# Mutational analysis of a nanobody against a Mucilaginibacter peptidase domain

The target is a Peptidase S24/S26A/S26B/S26C domain-containing protein from Mucilaginibacter.

Target sequence: MVVKVYKRGELHPGRPLAGFWVHAAFESPGTDYEEDRISLDDYVGTHPNAIYYARVVGDCMEYSGIEDSDLLVVDKSLKPVNGDVIIGVLNDSHLLACYIEFEGKRYLMPDNPKYAPHLINEYDRFTIEGVVPHSVLNQRRQNNVRVNRLQQLLRIVRTSLSA

Starting nanobody, numbered sequentially: QVQLVESGGGLAQAGGSLRLSCAASGRTVSLYNMAWFRQPPGKEREFVAAGFRGLDSTYYADSVKGRFTISRDNAKNTVYLQMNSLKPEDTAVYYCAAIPPLRKYSVRDAAYWGQGTQVTVSS

Modelled complex:
């Protein structure tokens, strides 16, 4: 459960935000929306000195939809609350986990039942380096798995239509 | 430095029960997430059960869920595996393992292992 940490680079100008919504199925464009610009730097945080990035290693946060090699936005200005995904340092090691408060105790919990939780105790040297409000998944990395799954669905549909 | 010693293995009939014990040195049971693994004949070591440190939560492999129960006694620094409704496919060497916090319940991520205890289940 290891991350690589990156500093935020220089901010970029915004890019056009589409004036229409994309539906799960095809739909004709409706009325034009007022177009505006969006910058991912502004979308994920407004305090440039408080934002940095981390790269996920492993699958410890799989149930939160965070996969190996995903990019995390880490915000040092946010106060951690129960249920936050955080980047921390525990006894000199960086970690990625859920911060959980339960029955008066504090836990660091991977969001994957195959990983052991940690009860924070008085002997731990623990610092929260930031809260993770956003993650970025590279959809093209999923292509082989997606194609295999969808081709299997097509085989099922073809068989049903032939019956 | 950390020593784990399994006991309680032996021969059982199908449908019977056995209780395995894992005695740990020091305060291992209170400091680590303790787990049981097993190695069936001719197969690789596989996960069986884990108990979360400081929680009553447990996690079981599908093949043993409902039949096996992991428990602990912090005063004796000992972890138990109660095995009920035993089947011949439960025949294996059973290993106790200490898993560091935030690590995977896997052979690769276990920090310490016991020597193992043989369980044989006959038809």
């Amino acid at each position: 459960m290891v991350v690589k940490v990156y500093k935020r680079g220089e901010l970029h100008p915004g890019r056009p935000l589409a004036g229409f919504w994309v539906h799960a199925a095809f739909e004709s464009p409706g009325t034009d929306y007022e177009e505006d610009r969006i910058s991912l730097d502004d979308y994920v945080g407004t305090h440039p000195n408080a934002i940095y990035y981390a790269r996920v290693v492993g699958d410890c946060m799989e149930y939160s939809g965070i996969e190996d090699s995903d990019l995390l936005v880490v915000d040092k200005s946010l106060k951690p609350v129960n249920g936050d995904v955080i980047i921390g340092v525990l006894n000199d090691s960086h970690l990625l986990a859920c911060y959980i408060e339960f029955e008066g105790k504090r836990y660091l919990m991977p969001d994957n039942p195959k990983y052991a939780p940690h009860l924070i105790n008085e002997y731990d040297r623990f610092t929260i380096e930031g809260v993770v409000p956003h993650s970025v998944l590279n959809q093209r990395r999923q292509n082989n798995v997606r194609v295999n799954r969808l081709q299997q669905l097509l085989r099922i549909v073809r068989t049903s239509l032939s019956a | 430095q950390v020593q784990l010693v399994e006991s309680g293995g032996g021969l059982a009939q199908a449908g019977g029960s056995l209780r395995l014990s894992c005695a740990a040195s020091g305060r291992t049971v209170s400091l680590y997430n303790m787990a049981w693994f097993r190695q069936p004949p001719g197969k690789e070591r596989e996960f069986v059960a884990a108990g979360f440190r400081g929680l009553d939560s447990t996690y079981y492999a599908d093949s043993v869920k409902g039949r096996f129960t992991i428990s602990r006694d912090n005063a004796k620094n000992t972890v138990y595996l109660q095995m009920n409704s035993l089947k011949p496919e439960d025949t294996a060497v059973y290993y106790c393992a200490a898993i560091p916090p935030l690590r995977k319940y896997s052979v690769r991520d276990a920090a310490y292992w016991g020597q193992g205890t043989q369980v044989t289940v006959s038809s």

All structures and outcomes described here are computed predictions, and none has been measured experimentally.

## 1. Positions 103 and 104

With valine in place of Arg103 and phenylalanine in place of Lys104, both in the nanobody's CDR3, the modelled interface deteriorates sharply. In the parent sequence, Arg103 forms a backbone hydrogen bond with target Ala116, while Lys104 makes a salt bridge with target Asp59 and rests against Lys114 and Tyr115. The mutant has no reliable pose, and the loss cannot be assigned to either mutation.

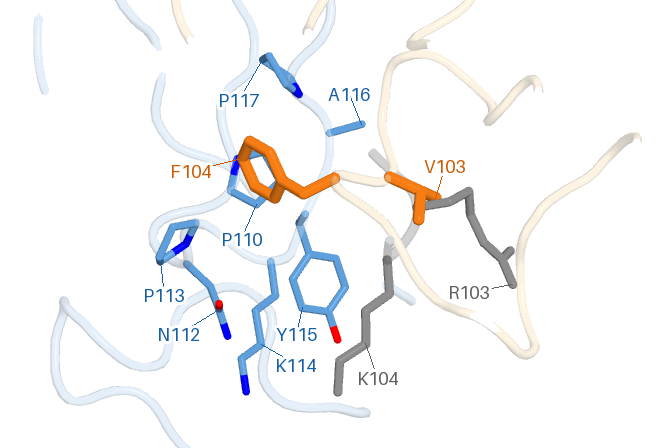
Val103 and Phe104, overlaid on the parent pose near target Lys114 to Pro117, with old side chains gray, new ones orange and target residues blue. Only one of the repeated predictions is pictured each time, with dashes for its possible hydrogen bonds; the text counts only contacts that most of the models share.

## 2. Position 104

Tyrosine in place of Lys104 alone scores far below the parent sequence, and its placement is uncertain. Like phenylalanine, tyrosine cannot supply a positive charge to target Asp59, which suggests that the salt bridge matters.

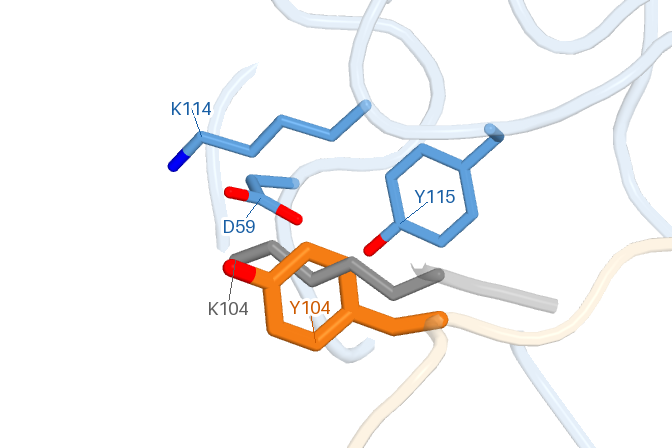
Tyrosine in place of Lys104, with target Asp59, Lys114 and Tyr115.

## 3. Positions 52 and 54

In CDR2, isoleucine in place of Phe52 and valine in place of Gly54 are together expected to reduce affinity. Phe52 originally lies against target Pro117, and Gly54 only grazes Tyr107. Rings stack well on proline, so losing one may be costly, but the mutant's pose is too uncertain to confirm this.

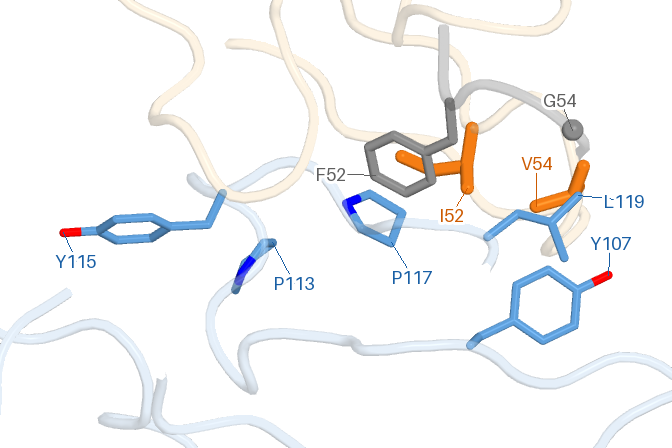
Ile52 and Val54, with target Tyr107, Pro117 and Leu119.

## 4. Positions 52 and 53

Combining isoleucine in place of Phe52 with serine in place of Arg53 scores far below the parent sequence. No dependable pose emerges. Since Arg53 only brushes target Leu119, the ring lost from target Pro117 is the likelier cause.

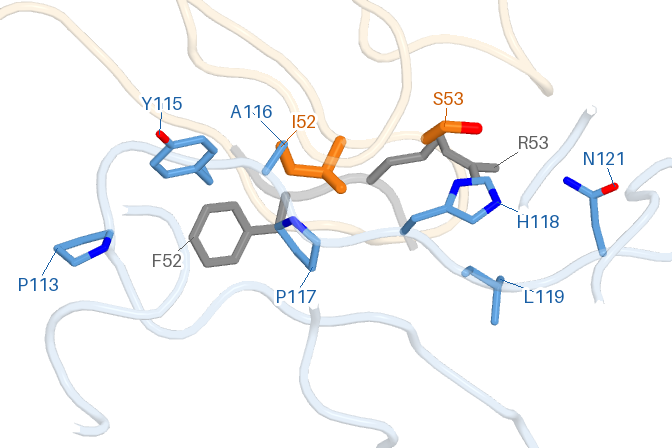
Ile52 and Ser53, with target Pro117, Leu119 and neighbouring residues.

## 5. Positions 53 and 105

Histidine in place of Arg53, with arginine in place of Tyr105, is expected to reduce affinity greatly. Tyr105 of CDR3 normally lies along target Lys114, Tyr115 and Ala116, bonding to Lys114 backbone to backbone. Arginine might be repelled by that lysine, although the mutant cannot be placed reliably and neither mutation is isolated.

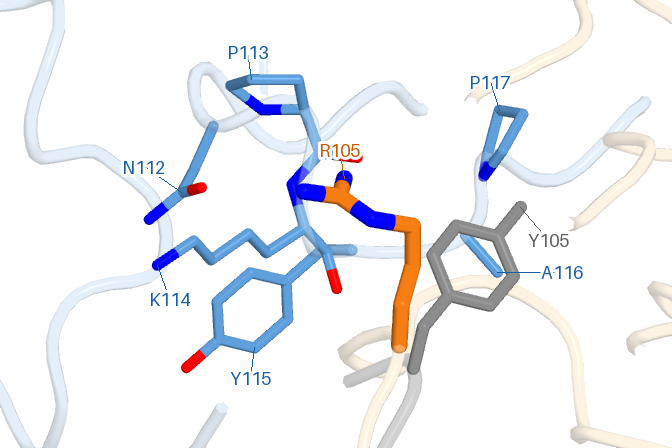
Arg105, overlaid on the parent pose beside target Lys114, Tyr115 and Ala116.

## 6. Position 53

With tyrosine in place of Arg53, the modelled interface improves. The arginine's marginal contact with target Leu119 disappears, and tyrosine makes no lasting contact of its own. Any benefit is therefore presumably indirect, perhaps through the shape of CDR2. This mutant becomes the parent sequence.

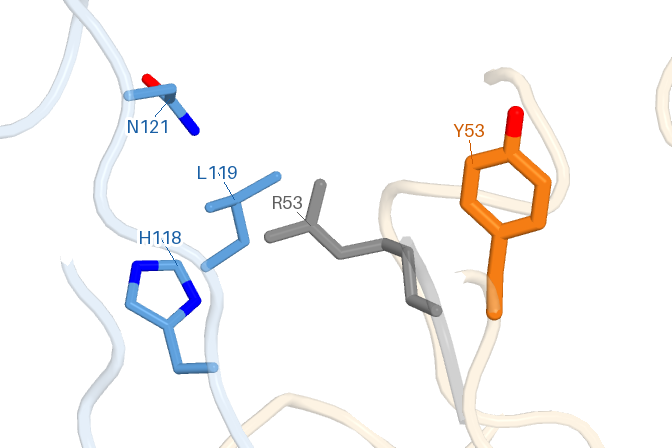
Tyrosine in place of Arg53, with target His118, Leu119 and Asn121.

## 7. Position 103

Serine in place of Arg103 scores level with the parent sequence, which is retained. Both residues make the same backbone hydrogen bond with target Ala116, so the arginine side chain appears dispensable.

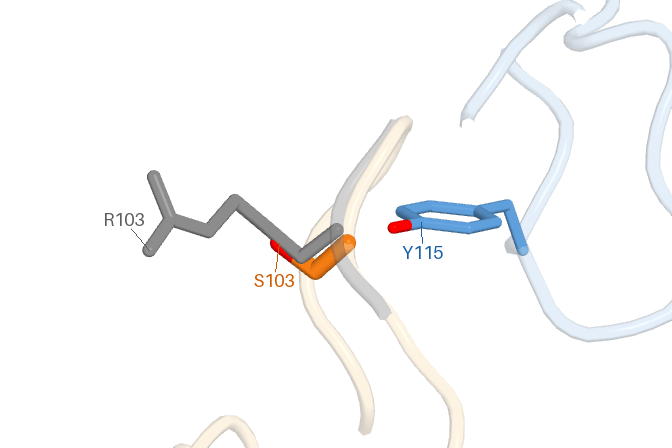
Serine in place of Arg103, with target Tyr115.

## 8. Position 52

Leucine in place of Phe52 makes the modelled interface deteriorate severely, leaving no trustworthy pose. In the current parent sequence, Phe52 contacts target Tyr107, Pro117 and His118. Leucine is also hydrophobic, so the flat aromatic shape is probably what this surface favors.

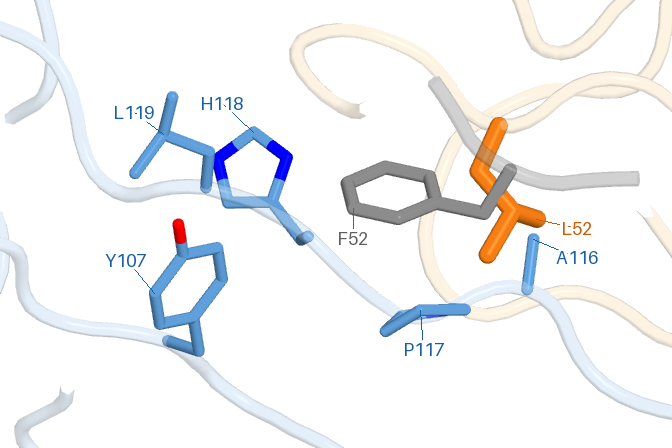
Leucine in place of Phe52, with target Tyr107, Pro117 and His118.

## 9. Position 33

In CDR1, serine in place of Asn33 is expected to enhance affinity. Asparagine presses against target Ala116 and hydrogen-bonds to the backbone of Pro117, whereas serine only skims both. The contacts do not explain the gain, though a shorter side chain may let this target loop sit more comfortably. The mutation is carried forward with Tyr53.

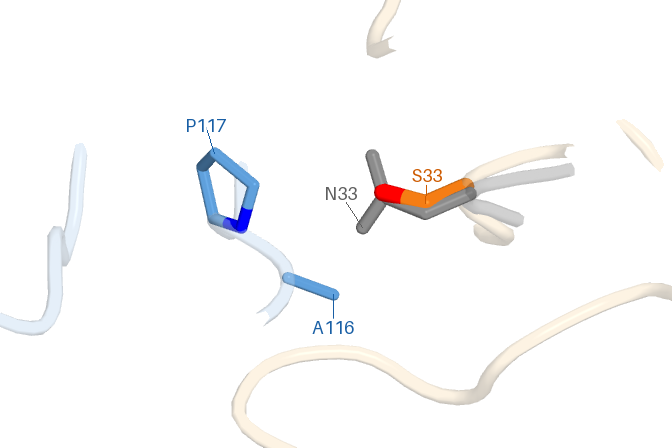
Serine in place of Asn33, with target Ala116 and Pro117.

## 10. Positions 52 and 105

A mutant with tryptophan in place of Phe52 and glutamate in place of Tyr105 scores far below the parent sequence. Its pose is unresolved. Tryptophan may be too bulky for the space Phe52 now fills against target Tyr107, Pro117 and Leu119, while glutamate removes the ring lying along target Lys114 to Ala116. Either could be responsible.

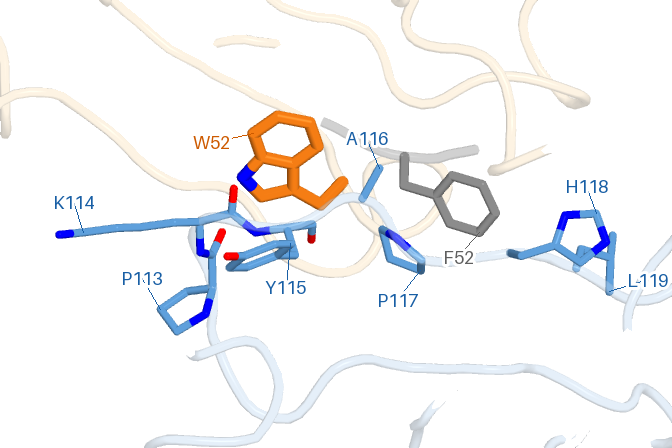
Trp52, overlaid on the parent pose near target Pro117, His118 and Leu119.

## 11. Position 105

Phenylalanine in place of Tyr105 is expected to reduce affinity substantially. Yet it keeps the backbone bond to target Lys114 and the packing along Lys114 to Ala116. Elsewhere, nanobody Leu55 gains contact with target Pro117, and Phe52 loses target Tyr107. The missing hydroxyl may help position the nanobody's loops, but these small shifts do not readily explain so large a penalty.

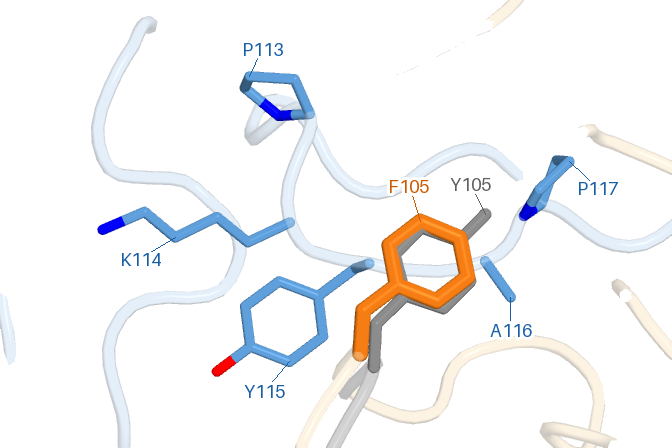
Phenylalanine in place of Tyr105, with target Pro113 to Pro117.

## 12. Positions 52 and 102

The modelled interface deteriorates markedly with isoleucine in place of Phe52 and valine in place of Leu102. Leu102 of CDR3 reaches target Leu108, Pro110 and His118, and its backbone bonds to Ala116. The shorter valine may underfill this site, but the pose is unreliable and losing the Phe52 ring could suffice.

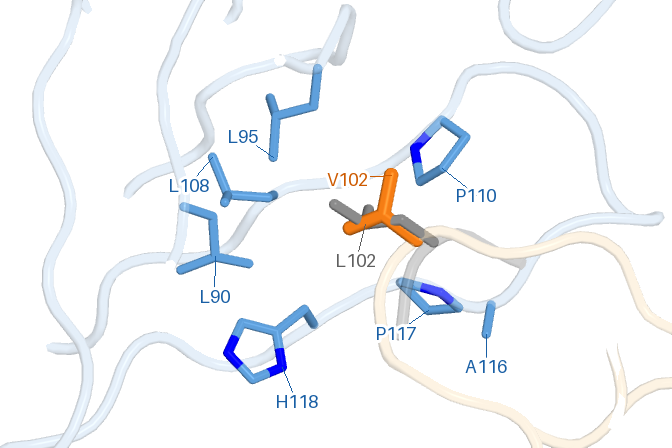
Valine in place of Leu102, with target Leu95, Leu108, Pro110 and His118.

## 13. Position 101

Arginine in place of Pro101 scores far below the parent sequence. Both residues lie against target His118, so the contacts offer little explanation. Proline restricts backbone rotation and may hold CDR3 in a suitable shape.

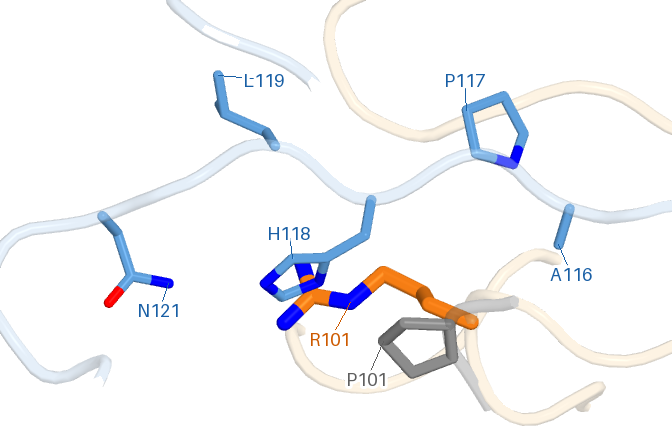
Arginine in place of Pro101, with target His118 and its neighbours.

## 14. Position 33

Threonine in place of Ser33 leaves the modelled interface essentially unchanged, and serine stays. Each touches target Ala116 and Pro117 only lightly, consistent with room for either short hydroxyl side chain.

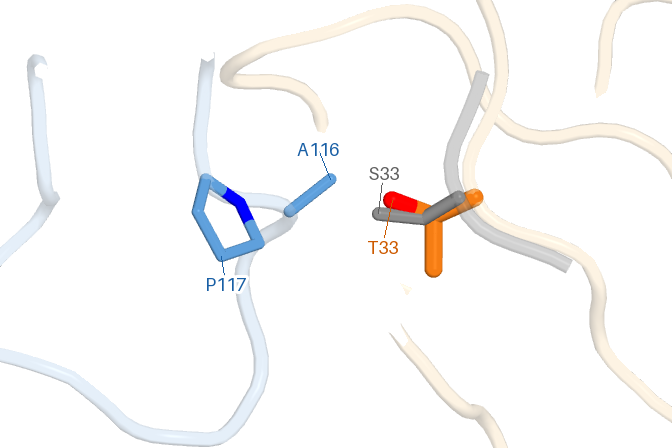
Threonine in place of Ser33, with target Ala116 and Pro117.

## 15. Position 31

Alanine in place of Leu31 in CDR1 is expected to have little effect on affinity and is not adopted. Leucine's faint contact with target Asn121 is lost, suggesting that it contributes little.

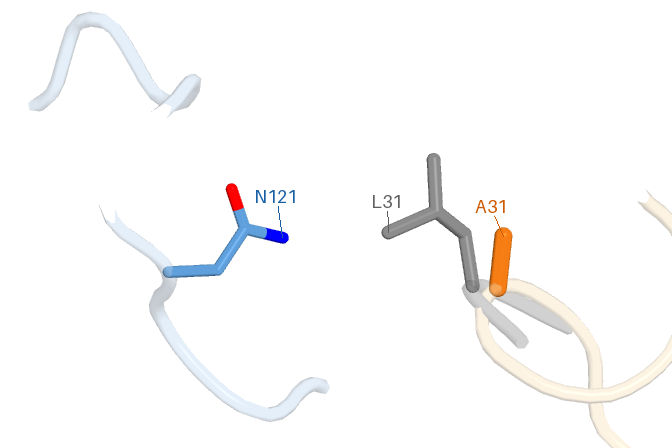
Alanine in place of Leu31, with target Asn121.

## 16. Positions 52 and 102

With tyrosine in place of Phe52 and glutamine in place of Leu102, the mutant scores below the parent sequence. Tyr52 stays against target Tyr107 and Pro117, and Gln102 keeps its contacts with target Pro110, His118 and Ala116. Each exchanges a packing contact for a hydrogen bond to the target backbone, Tyr52 at Leu119 and Gln102 at Leu108. These bonds may not repay the cost of burying polar groups, although the two effects cannot be separated.

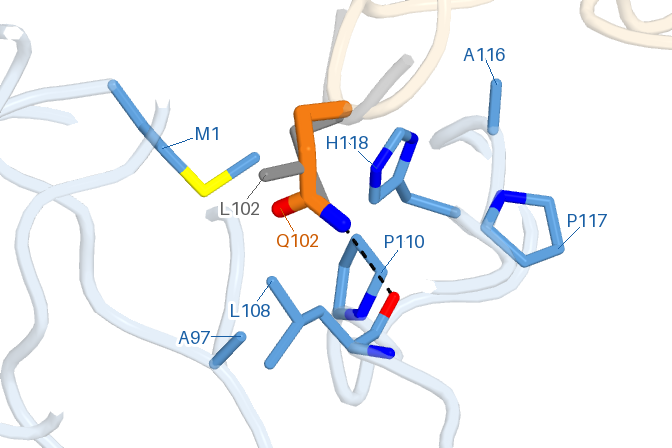
Glutamine in place of Leu102, with target Leu108, Pro110 and His118.

## 17. Positions 54 and 57

Glutamate in place of Gly54 and valine in place of Ser57, both in CDR2, together improve the modelled interface. Where glycine has no stable contact, Glu54 forms a salt bridge with target Lys105 and lies against Tyr107 and Leu119. Val57 gives up serine's slight contact with target Pro117. The charge pair is a plausible source of the gain, but neither mutation is tested alone. Both are kept.

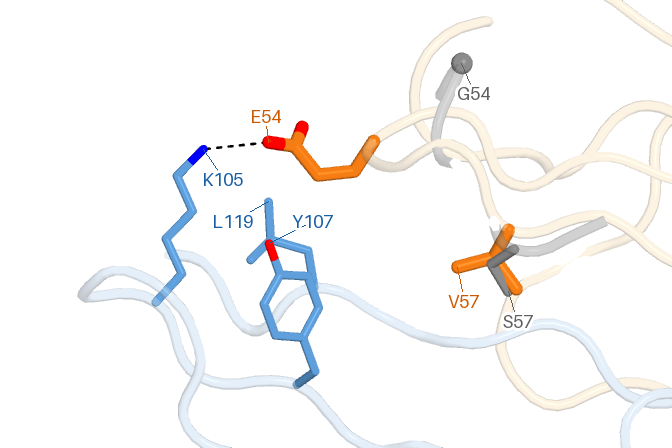
Glu54 and Val57 near target Lys105, Tyr107 and Leu119, with the parent nanobody overlaid on the new pose.

## The resulting design and the target's preferences

The best design carries Ser33, Tyr53, Glu54 and Val57. It scores far above the starting nanobody, and its interface is predicted with confidence.

Final sequence: QVQLVESGGGLAQAGGSLRLSCAASGRTVSLYSMAWFRQPPGKEREFVAAGFYELDVTYYADSVKGRFTISRDNAKNTVYLQMNSLKPEDTAVYYCAAIPPLRKYSVRDAAYWGQGTQVTVSS

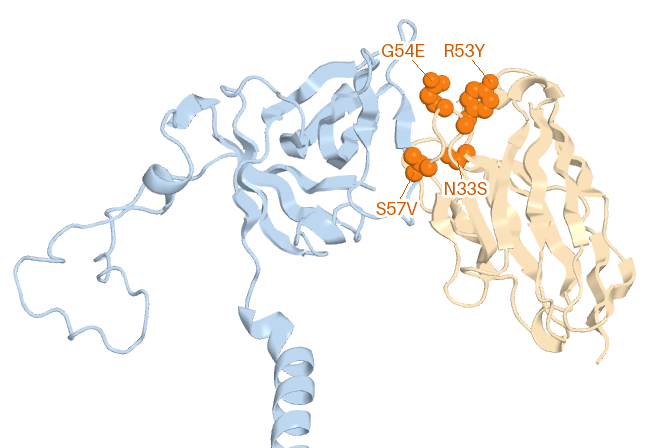
The final complex, with the target pale blue, the nanobody pale orange and the side chains that differ from the start as orange spheres.

The predictions favor a CDR3 whose backbone pairs with target Lys114 and Ala116 through nanobody positions 102, 103 and 105. They support keeping proline at 101, a positive lysine at 104 facing target Asp59, and tyrosine with its hydroxyl at 105. Leu102 fills a largely hydrophobic site formed by target Leu95, Leu108, Pro110 and His118, though it is never varied alone.

In CDR2, the models favor phenylalanine at 52 against target Tyr107, Pro117 and His118, tyrosine over arginine at 53, and glutamate at 54 facing target Lys105, accompanied by Val57. Nanobody Leu55 contacts target Phe102 and Tyr107, and nanobody Tyr59 contacts target Pro113 and Lys114, but neither is tested. Position 33 suits a short serine or threonine, while 31 and 103 tolerate smaller side chains.

The predictions argue against aliphatic residues at 52, aromatics at 104, arginine at 101 and even phenylalanine at 105. They also caution against trading packing at both 52 and 102 for hydrogen bonds.